Interviewer: The surface this nanobody covers, on a DUF4440 domain-containing protein, spans several strands, their neighbouring loops and part of a helix.

The target sequence is: MGEQAVVELVQRWAEVERTGDVDAYGEILDEDFRGIGPVGFVLDGEQWAARHRNGLRNEEFTVSDQRVRTFGDTAIVEAVQRQRTFAMGHESSGSFRVAVVAVRRDSRWVIANVQFSGPLIAPGEKPAFVRTTEG

The starting nanobody is: QVQLQESGGGLVQAGGSLRLSCAASGFTSSILSMGWYRQAPGKEREFVAAISRGGTTKYADSVKGRFTISRDNAKNTVYLQMNSLKPEDTAVYYCAALVKLYGFLEFYWGQGTQVTVSS

In silico complex, binder last:
């Protein structure tokens, strides 16, 4: 089933993000990959992988609650993503809604886009843009 | 967004010194740390030194004792004093800023400045 292959692809992506094994990205990202962060930064596949080479580490990186919709050779996955990230001696933890667009190339699924939205907020909690910014 | 401008690169004899500067502009209040990475031909970019907003410094083992990172808070500028330079220090040096916005950590990069150490 194409849906199972897409679920497994997204889980492989999450494992690469967690371990920082950037050599594996060549198997999972499309050559025209774009990664979009929650504030609108757009990175290509090389730039996305370079975050780990430059010392960004995810001690936790999980994807859960995956919902897959298939449109021929394209799939869109909506999921909850959680991370605990370190870089340059700083820590940041957060949960995000993530959308992943996968495409099938030569009988193989690869990720064309990852888009983060968030961070997620609890019911009744004010969004970060309403609060005083913290460093 | 954060913009970074490096200066101070050049050609120097082994044993010599150079001082690199990197000025940050834009949303600088979101910068947690600034630092330097370098990339030699045929090698991956590697960490050199960083300094946090609070002044805490970190150095790669290969440069500790020879390089000193410092900052001018009023100018949003960091400096890398490079002493006792070796041919192995030859690389493009990139300024980096680590920014935190809405729980997300992101690196911003300068264009790079060439440092060449002749034997």
């Amino acid at each position: 089933m194409g849906e199972q292959a897409v679920v497994e692809l997204v889980q492989r992506w999450a494992e690469v993000e967690r371990t920082g094994d950037v050599d594996a990205y060549g198997e999972i990202l499309d050559e025209d990959f774009r990664g979009i962060g929650p504030v609108g930064f757009v990175l290509d596949g090389e730039q996305w992988a370079a975050r780990h080479r430059n010392g960004l580490r995810n001690e936790e990186f999980t994807v859960s609650d995956q919902r897959v919709r298939t449109f021929g050779d394209t799939a869109i996955v909506e999921a909850v993503q959680r991370q605990r990230t370190f870089a340059m001696g700083h820590e940041s933890s957060g949960s995000f809604r993530v959308a992943v667009v996968a495409v099938r190339r030569d009988s193989r699924w690869v990720i064309a886009n990852v888009q983060f939205s968030g961070p997620l907020i609890a019911p009744g909690e004010k969004p970060a843009f309403v609060r005083t910014t913290e460093g | 967004q954060v913009q970074l401008q490096e200066s101070g690169g050049g050609l120097v004899q082994a044993g010599g010194s150079l001082r690199l500067s990197c000025a940050a502009s834009g949303f600088t209040s979101s910068i947690l740390s600034m630092g330097w990475y370098r990339q030699a031909p045929g090698k991956e970019r590697e960490f050199v030194a960083a300094i946090s907003r609070g002044g805490t410094t970190k150095y790669a083992d290969s440069v500790k004792g020879r390089f000193t990172i410092s900052r001018d808070n009023a100018k949003n500028t960091v400096y890398l004093q490079m002493n006792s330079l070796k041919p192995e220090d030859t690389a493009v040096y990139y300024c980096a800023a680590l920014v935190k916005l809405y729980g997300f950590l992101e690196f911003y990069w300068g264009q790079g400045t060439q440092v060449t150490v002749s034997s």

How do the two meet?

Designer: Mostly through the binder's CDR3 loop. Its F104 sits against target P38, F96 and F116, while its L98 and F107 meet target A87 and M88. In CDR1, binder L32 and S33 reach target H90, and framework residues Y37 and W109 touch target N54. Numbering runs sequentially along each chain, without an antibody scheme. All structures here are computer models, and every effect on binding is predicted from them, not measured. Each mutant is compared with the parent, the best design so far.

Interviewer: What does A50L, in CDR2, do?

Designer: It is predicted to destabilize the complex severely. Binder A50 only grazes target M88, and the leucine mutant has no reliable modelled pose. There may be too little room for a larger, branched side chain.

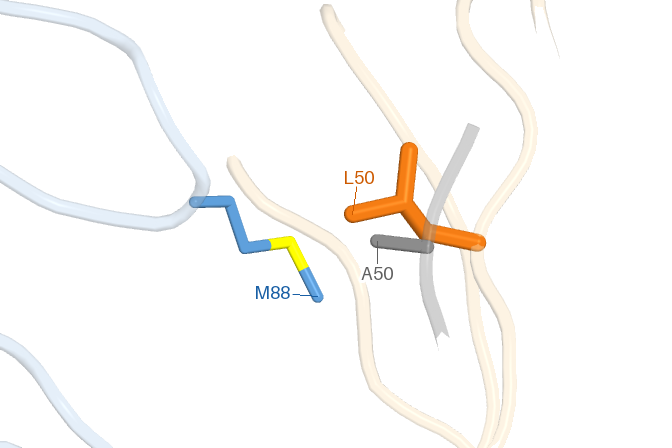
A50L beside target M88, with the old side chain gray, the new one orange and the target's residues blue. Here and below, any dashes link polar atoms that lie close in one sampled model; some don't hold up in repeat predictions, and the text doesn't count them.

Interviewer: And F104M with F107L, in CDR3?

Designer: That pair is predicted to destabilize the complex. The parent's rings lie on separate target patches, one around P38 and F116, the other at N54, A87 and M88. Both replacements are hydrophobic but lack a flat face, which may matter, though the mutant's placement is too uncertain to tell.

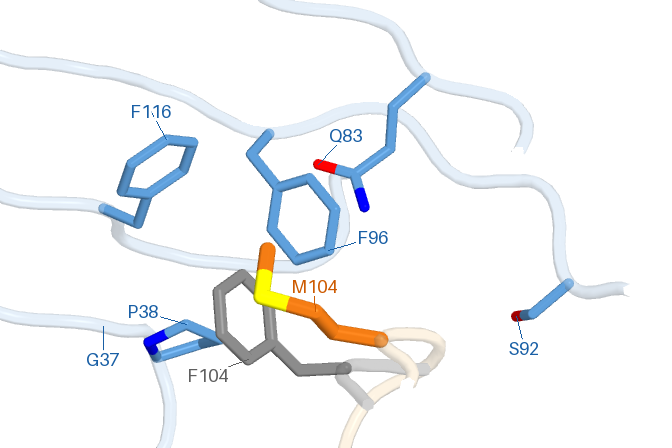
F104M among target P38, Q83, F96 and F116.

Interviewer: What about E106L, in the same loop?

Designer: This substitution is predicted to stabilize the complex, and it is carried forward. The glutamate rests on target F41, whereas leucine reaches both F41 and L43. A nonpolar side chain probably suits these greasy strand residues better than a charged one. Binder F104 also trades target F96 for W48.

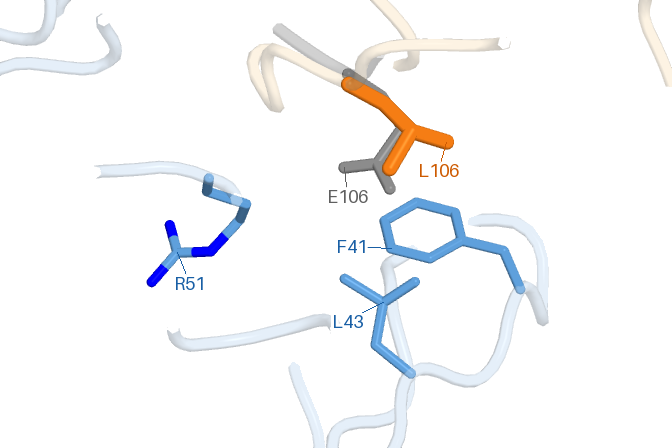
E106L with target F41, L43 and R51.

Interviewer: How do G35F, G103F and F104D fare together?

Designer: They are predicted to destabilize the complex greatly. In the parent, G35 of CDR1 brushes target M88, the G103 backbone hydrogen-bonds to target S92, and F104 nestles among target P38, F41, W48 and F116. No trustworthy pose emerges for the mutant. Crowding at either glycine site, or a charge in that hydrophobic patch, could be responsible.

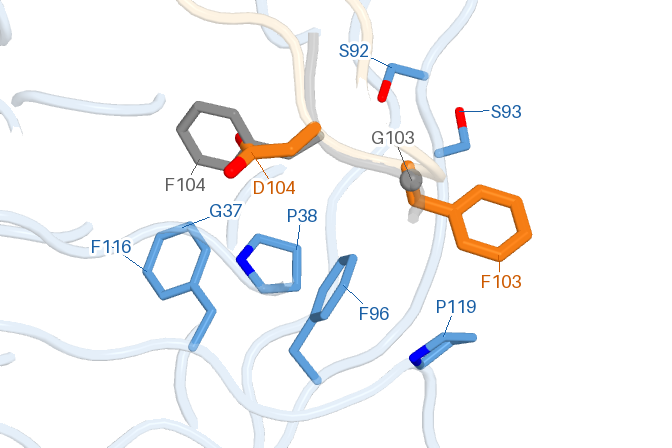
F104D and G103F near target P38, S92, F96 and F116.

Interviewer: Suppose the substitutions are F104V, L105N and L106F.

Designer: A large destabilization is predicted. Binder L105 normally lies against target T85, F86 and S92, while its neighbours F104 and L106 share target F41. This mutant shrinks one side chain, makes the next polar and enlarges the third. That plausibly spoils the fit of the whole stretch, but its new contacts cannot be assigned.

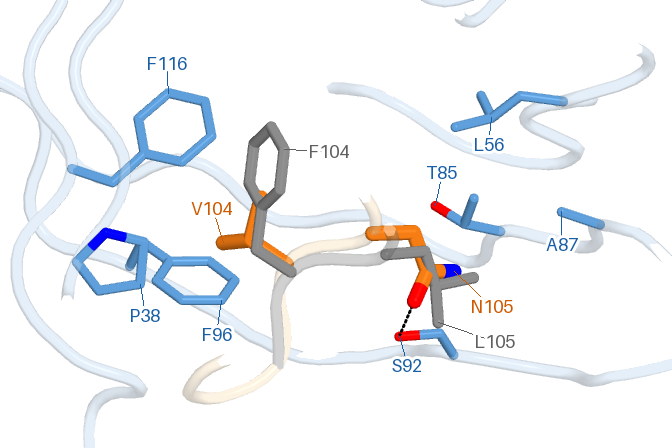
F104V and L105N with target P38, T85, S92 and F116.

Interviewer: What happens with L101Y and F107L?

Designer: Together they are predicted to destabilize the complex. Tyrosine 101 keeps the leucine's target partners, V39 and F41. Leucine 107 retains target M88 but exchanges N54 and A87 for G55 and L56. Binder Y37 also loses its hydrogen bond to the target N54 backbone, although binder R45 gains a backbone bond to that residue. The rearrangement casts suspicion on F107L without isolating it.

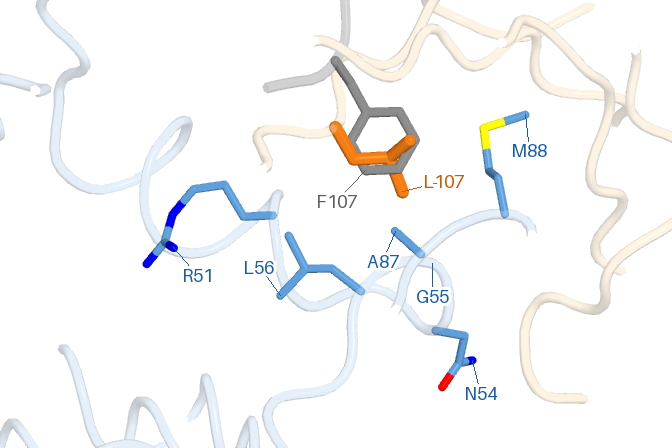
F107L among target N54, G55, L56, A87 and M88.

Interviewer: And F104W with F107E?

Designer: The complex is predicted to be much less stable, and the mutant cannot be placed with confidence. Tryptophan may be too large for the phenylalanine's site by target P38 and W48, while glutamate would bring a charge to nonpolar target A87 and M88. Either could account for the loss.

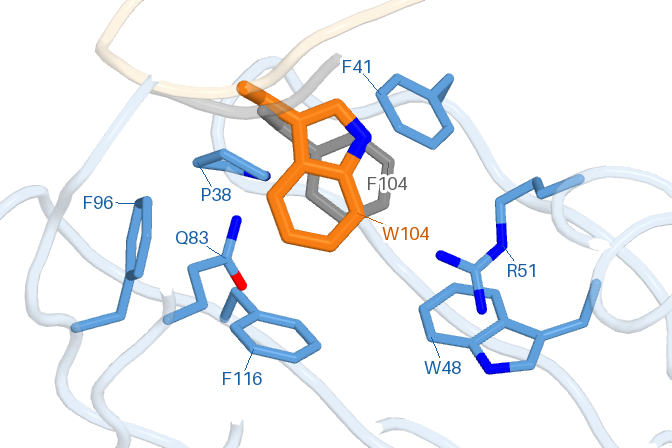
F104W with target P38, F41, W48 and F116.

Interviewer: What does G35Y do by itself?

Designer: It is predicted to destabilize the complex sharply, leaving no dependable pose. The binder's glycine makes only glancing contact with target M88. Since this substitution stands alone, it suggests that the position has no space for an aromatic ring.

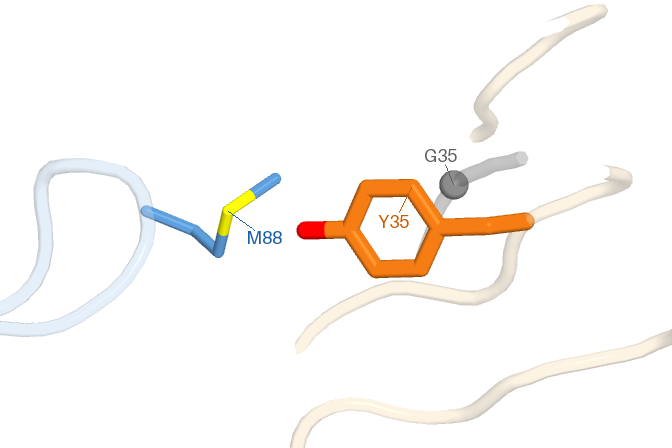
G35Y next to target M88.

Interviewer: How about K100H, G103H and L105E?

Designer: These are predicted to destabilize the complex heavily. All three original binder residues touch target S92, the glycine through its backbone. The mutant's arrangement is unresolved, so I can only infer that added bulk or a new charge disturbs the way CDR3 lies along that strand.

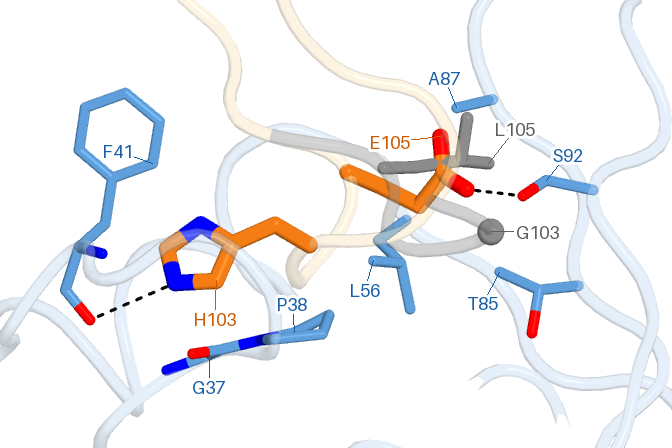
L105E and G103H near target P38, T85, A87 and S92.

Interviewer: And L32N, K100S and F104R?

Designer: Again the prediction is a strongly destabilized complex. In the parent, binder L32 leans on target H90, and binder K100 on target S92. Arginine seems a poor match for the largely aromatic surroundings of F104, but with three substitutions and no credible pose, the cause stays open.

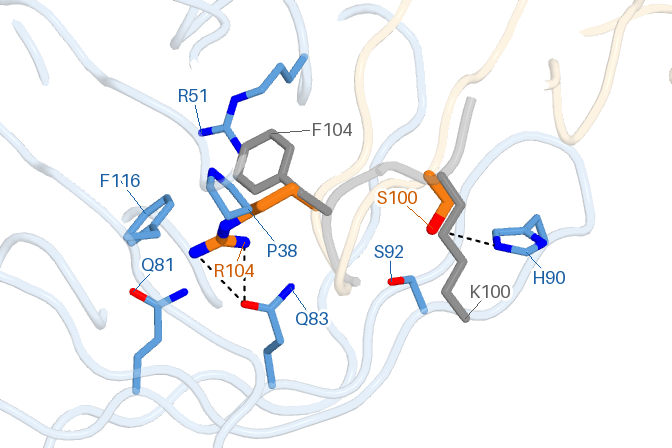
F104R and K100S with target P38, R51, H90, S92 and F116.

Interviewer: Within CDR1, what comes of L32Q with S33T?

Designer: They are predicted to destabilize the complex badly. Both parent residues engage target H90, with S33 hydrogen-bonding to it and also touching target M88. Threonine keeps the hydroxyl but adds a methyl that may not fit, and glutamine makes position 32 polar. The model offers no firm geometry to distinguish these explanations.

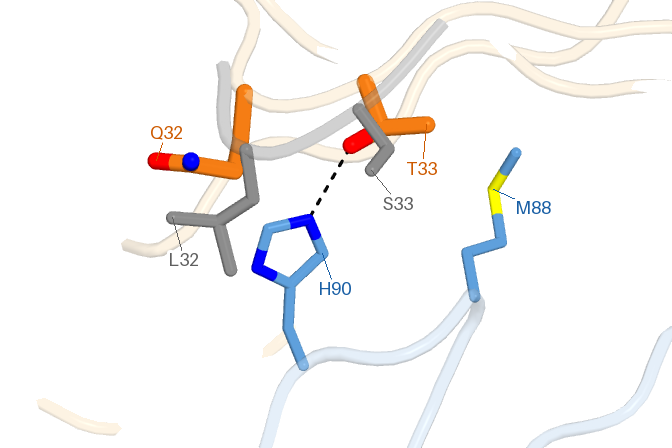
S33T and L32Q beside target M88 and H90.

Interviewer: What about L32I with F104M?

Designer: This mutant is predicted to destabilize the complex. Isoleucine still touches target H90, and methionine keeps target P38, F41 and F116 while swapping W48 for F96. Binder S33, however, loses target M88 and now rests against H90 without a hydrogen bond. The cost could come from that shift or from the missing ring.

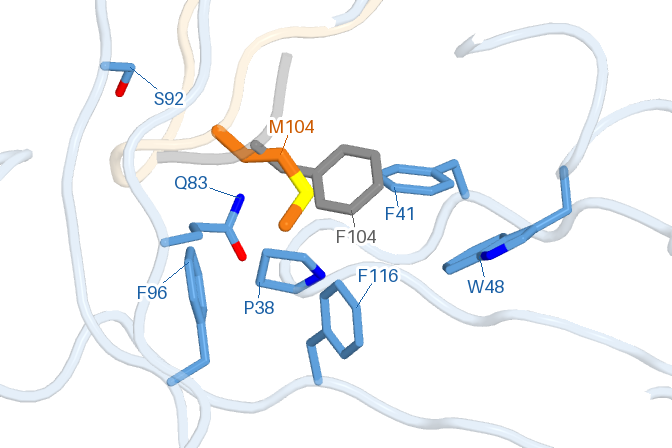
F104M among target P38, F41, W48, F96 and F116.

Interviewer: And L32P with K100N?

Designer: The pair is predicted to stabilize the complex, so both join E106L in the parent. Proline preserves the contact with target H90. Where lysine simply lies against target S92, asparagine hydrogen-bonds to both H90 and S92, and its short amide seems well matched to these polar residues. Binder S33 moves its hydrogen bond from target H90 to the M88 backbone, and binder Y37 and A50 close in on M88, though binder L105 loses target T85 and F86. Neither substitution can take sole credit.

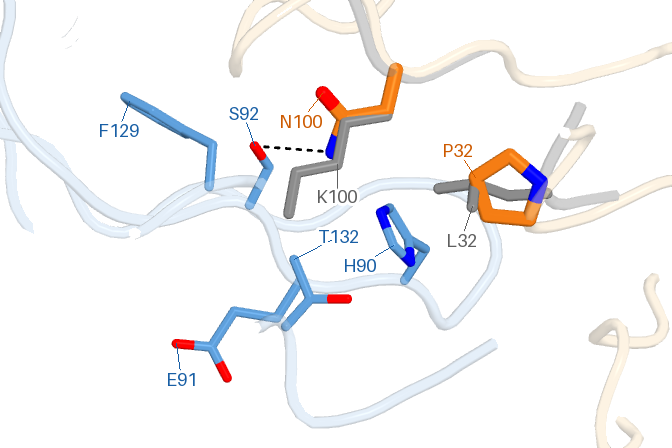
K100N and L32P with target H90, E91 and S92.

Interviewer: What does K58H do in CDR2?

Designer: Predicted stability is essentially unchanged, and the parent stays as it is. Lysine skims target G89, while histidine settles against it, and binder L105 picks up target H90. The added contact brings no evident benefit.

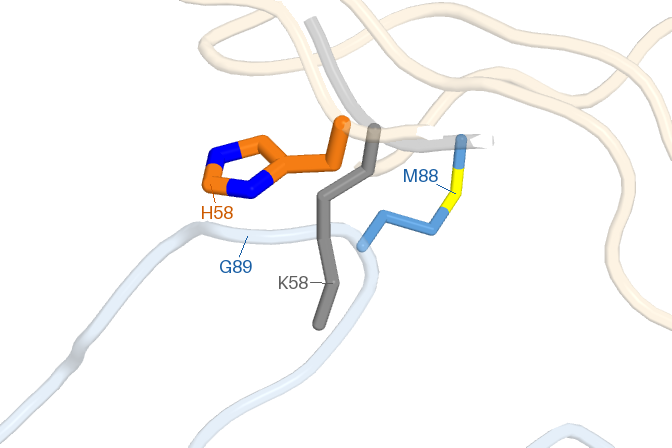
K58H beside target M88 and G89.

Interviewer: What if K58H comes with S52N and L101Y?

Designer: That combination is predicted to stabilize the complex, and all three are kept. Binder position 52 has no consistent target partner before or after, H58 again meets target G89, and Y101 covers target V39 and F41 as leucine does. Nearby, binder G103 switches its backbone hydrogen bond from target S92 to Q83, binder L105 regains target T85 and F86, and binder F104 loses target L43. CDR3 may be seated better, but the contacts do not reveal which substitution matters.

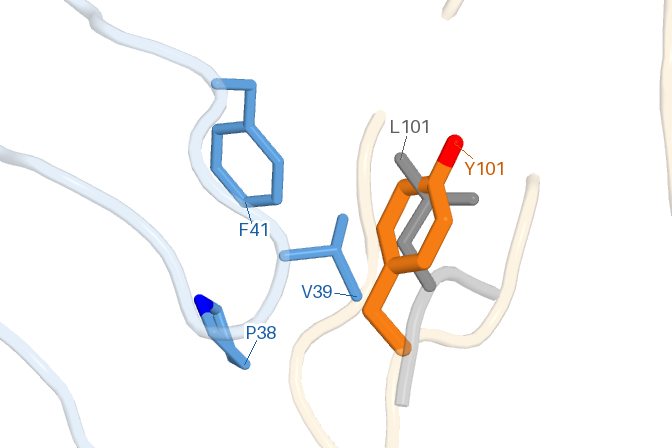
L101Y with target P38, V39 and F41.

Interviewer: How does S33T fare with M34I?

Designer: A major destabilization of the complex is predicted. Threonine touches target M88 but lacks serine's hydrogen bond to its backbone, and isoleucine loses the faint contact that binder M34 makes there. Binder A96 also leaves M88, while target H90 loses its contact with binder P32 and its hydrogen bond to binder N100. Even conservative substitutions here appear able to unsettle the neighbouring interactions.

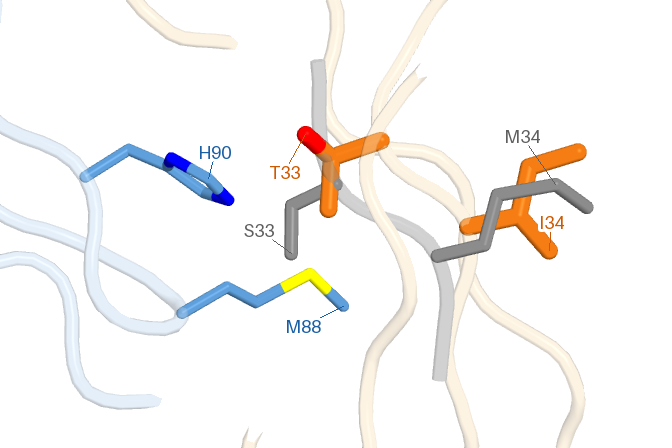
S33T and M34I near target M88 and H90.

Interviewer: And L98Y, in CDR3?

Designer: It is predicted to destabilize the complex drastically. The binder's leucine fits against target A87, M88 and H90, and the tyrosine mutant finds no convincing pose. A longer, rigid ring probably overfills that space.

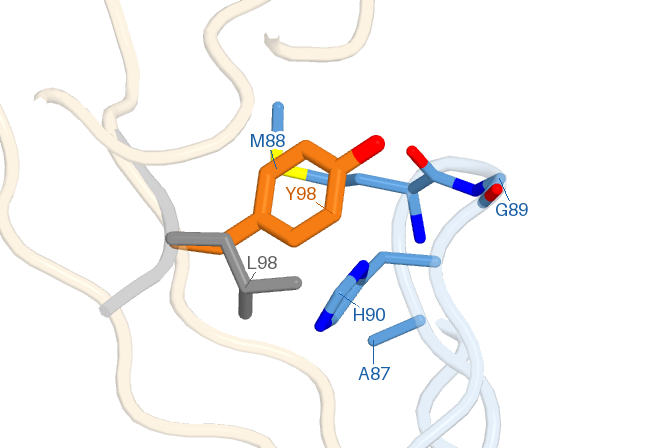
L98Y laid onto the parent's pose, with target A87, M88, G89 and H90.

Interviewer: Which design comes out best overall?

Designer: The one carrying L32P, S52N, K58H, K100N, L101Y and E106L. It is predicted to form a far more stable complex than the starting nanobody, and its interface is modelled with confidence.

Its sequence is: QVQLQESGGGLVQAGGSLRLSCAASGFTSSIPSMGWYRQAPGKEREFVAAINRGGTTHYADSVKGRFTISRDNAKNTVYLQMNSLKPEDTAVYYCAALVNYYGFLLFYWGQGTQVTVSS

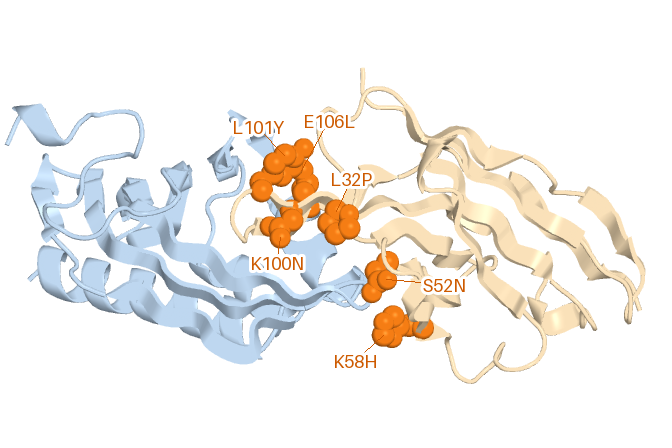
The whole final complex, with the target pale blue, the binder pale orange and the side chains that differ from the start as orange spheres.

Interviewer: So what does this target want from a binder?

Designer: The predictions favor hydrophobic CDR3 side chains over the target patch formed by P38, V39, F41, L43, W48 and F116. That means phenylalanine at binder 104 and leucine at 106, the one substitution that helps in isolation, with Y101 and Y102 alongside. Binder L105 covers target T85 and F86, and binder F107 bridges the target's helix at N54 to A87 and M88.

Around target M88, H90 and S92, they favor a close fit with compact hydrogen-bonding groups: serine at binder 33, asparagine at 100 together with proline at 32, and leucine at 98. Glycine at 103 contributes a hydrogen bond through its backbone.

The clearest thing to avoid is extra bulk at binder 35, 50 or 98, all near target M88. Every mutant that replaces binder S33, G103, F104, L105 or F107 is also predicted to be less stable. Those substitutions always come with others, so their individual costs are uncertain, but the predictions favor leaving these residues in place.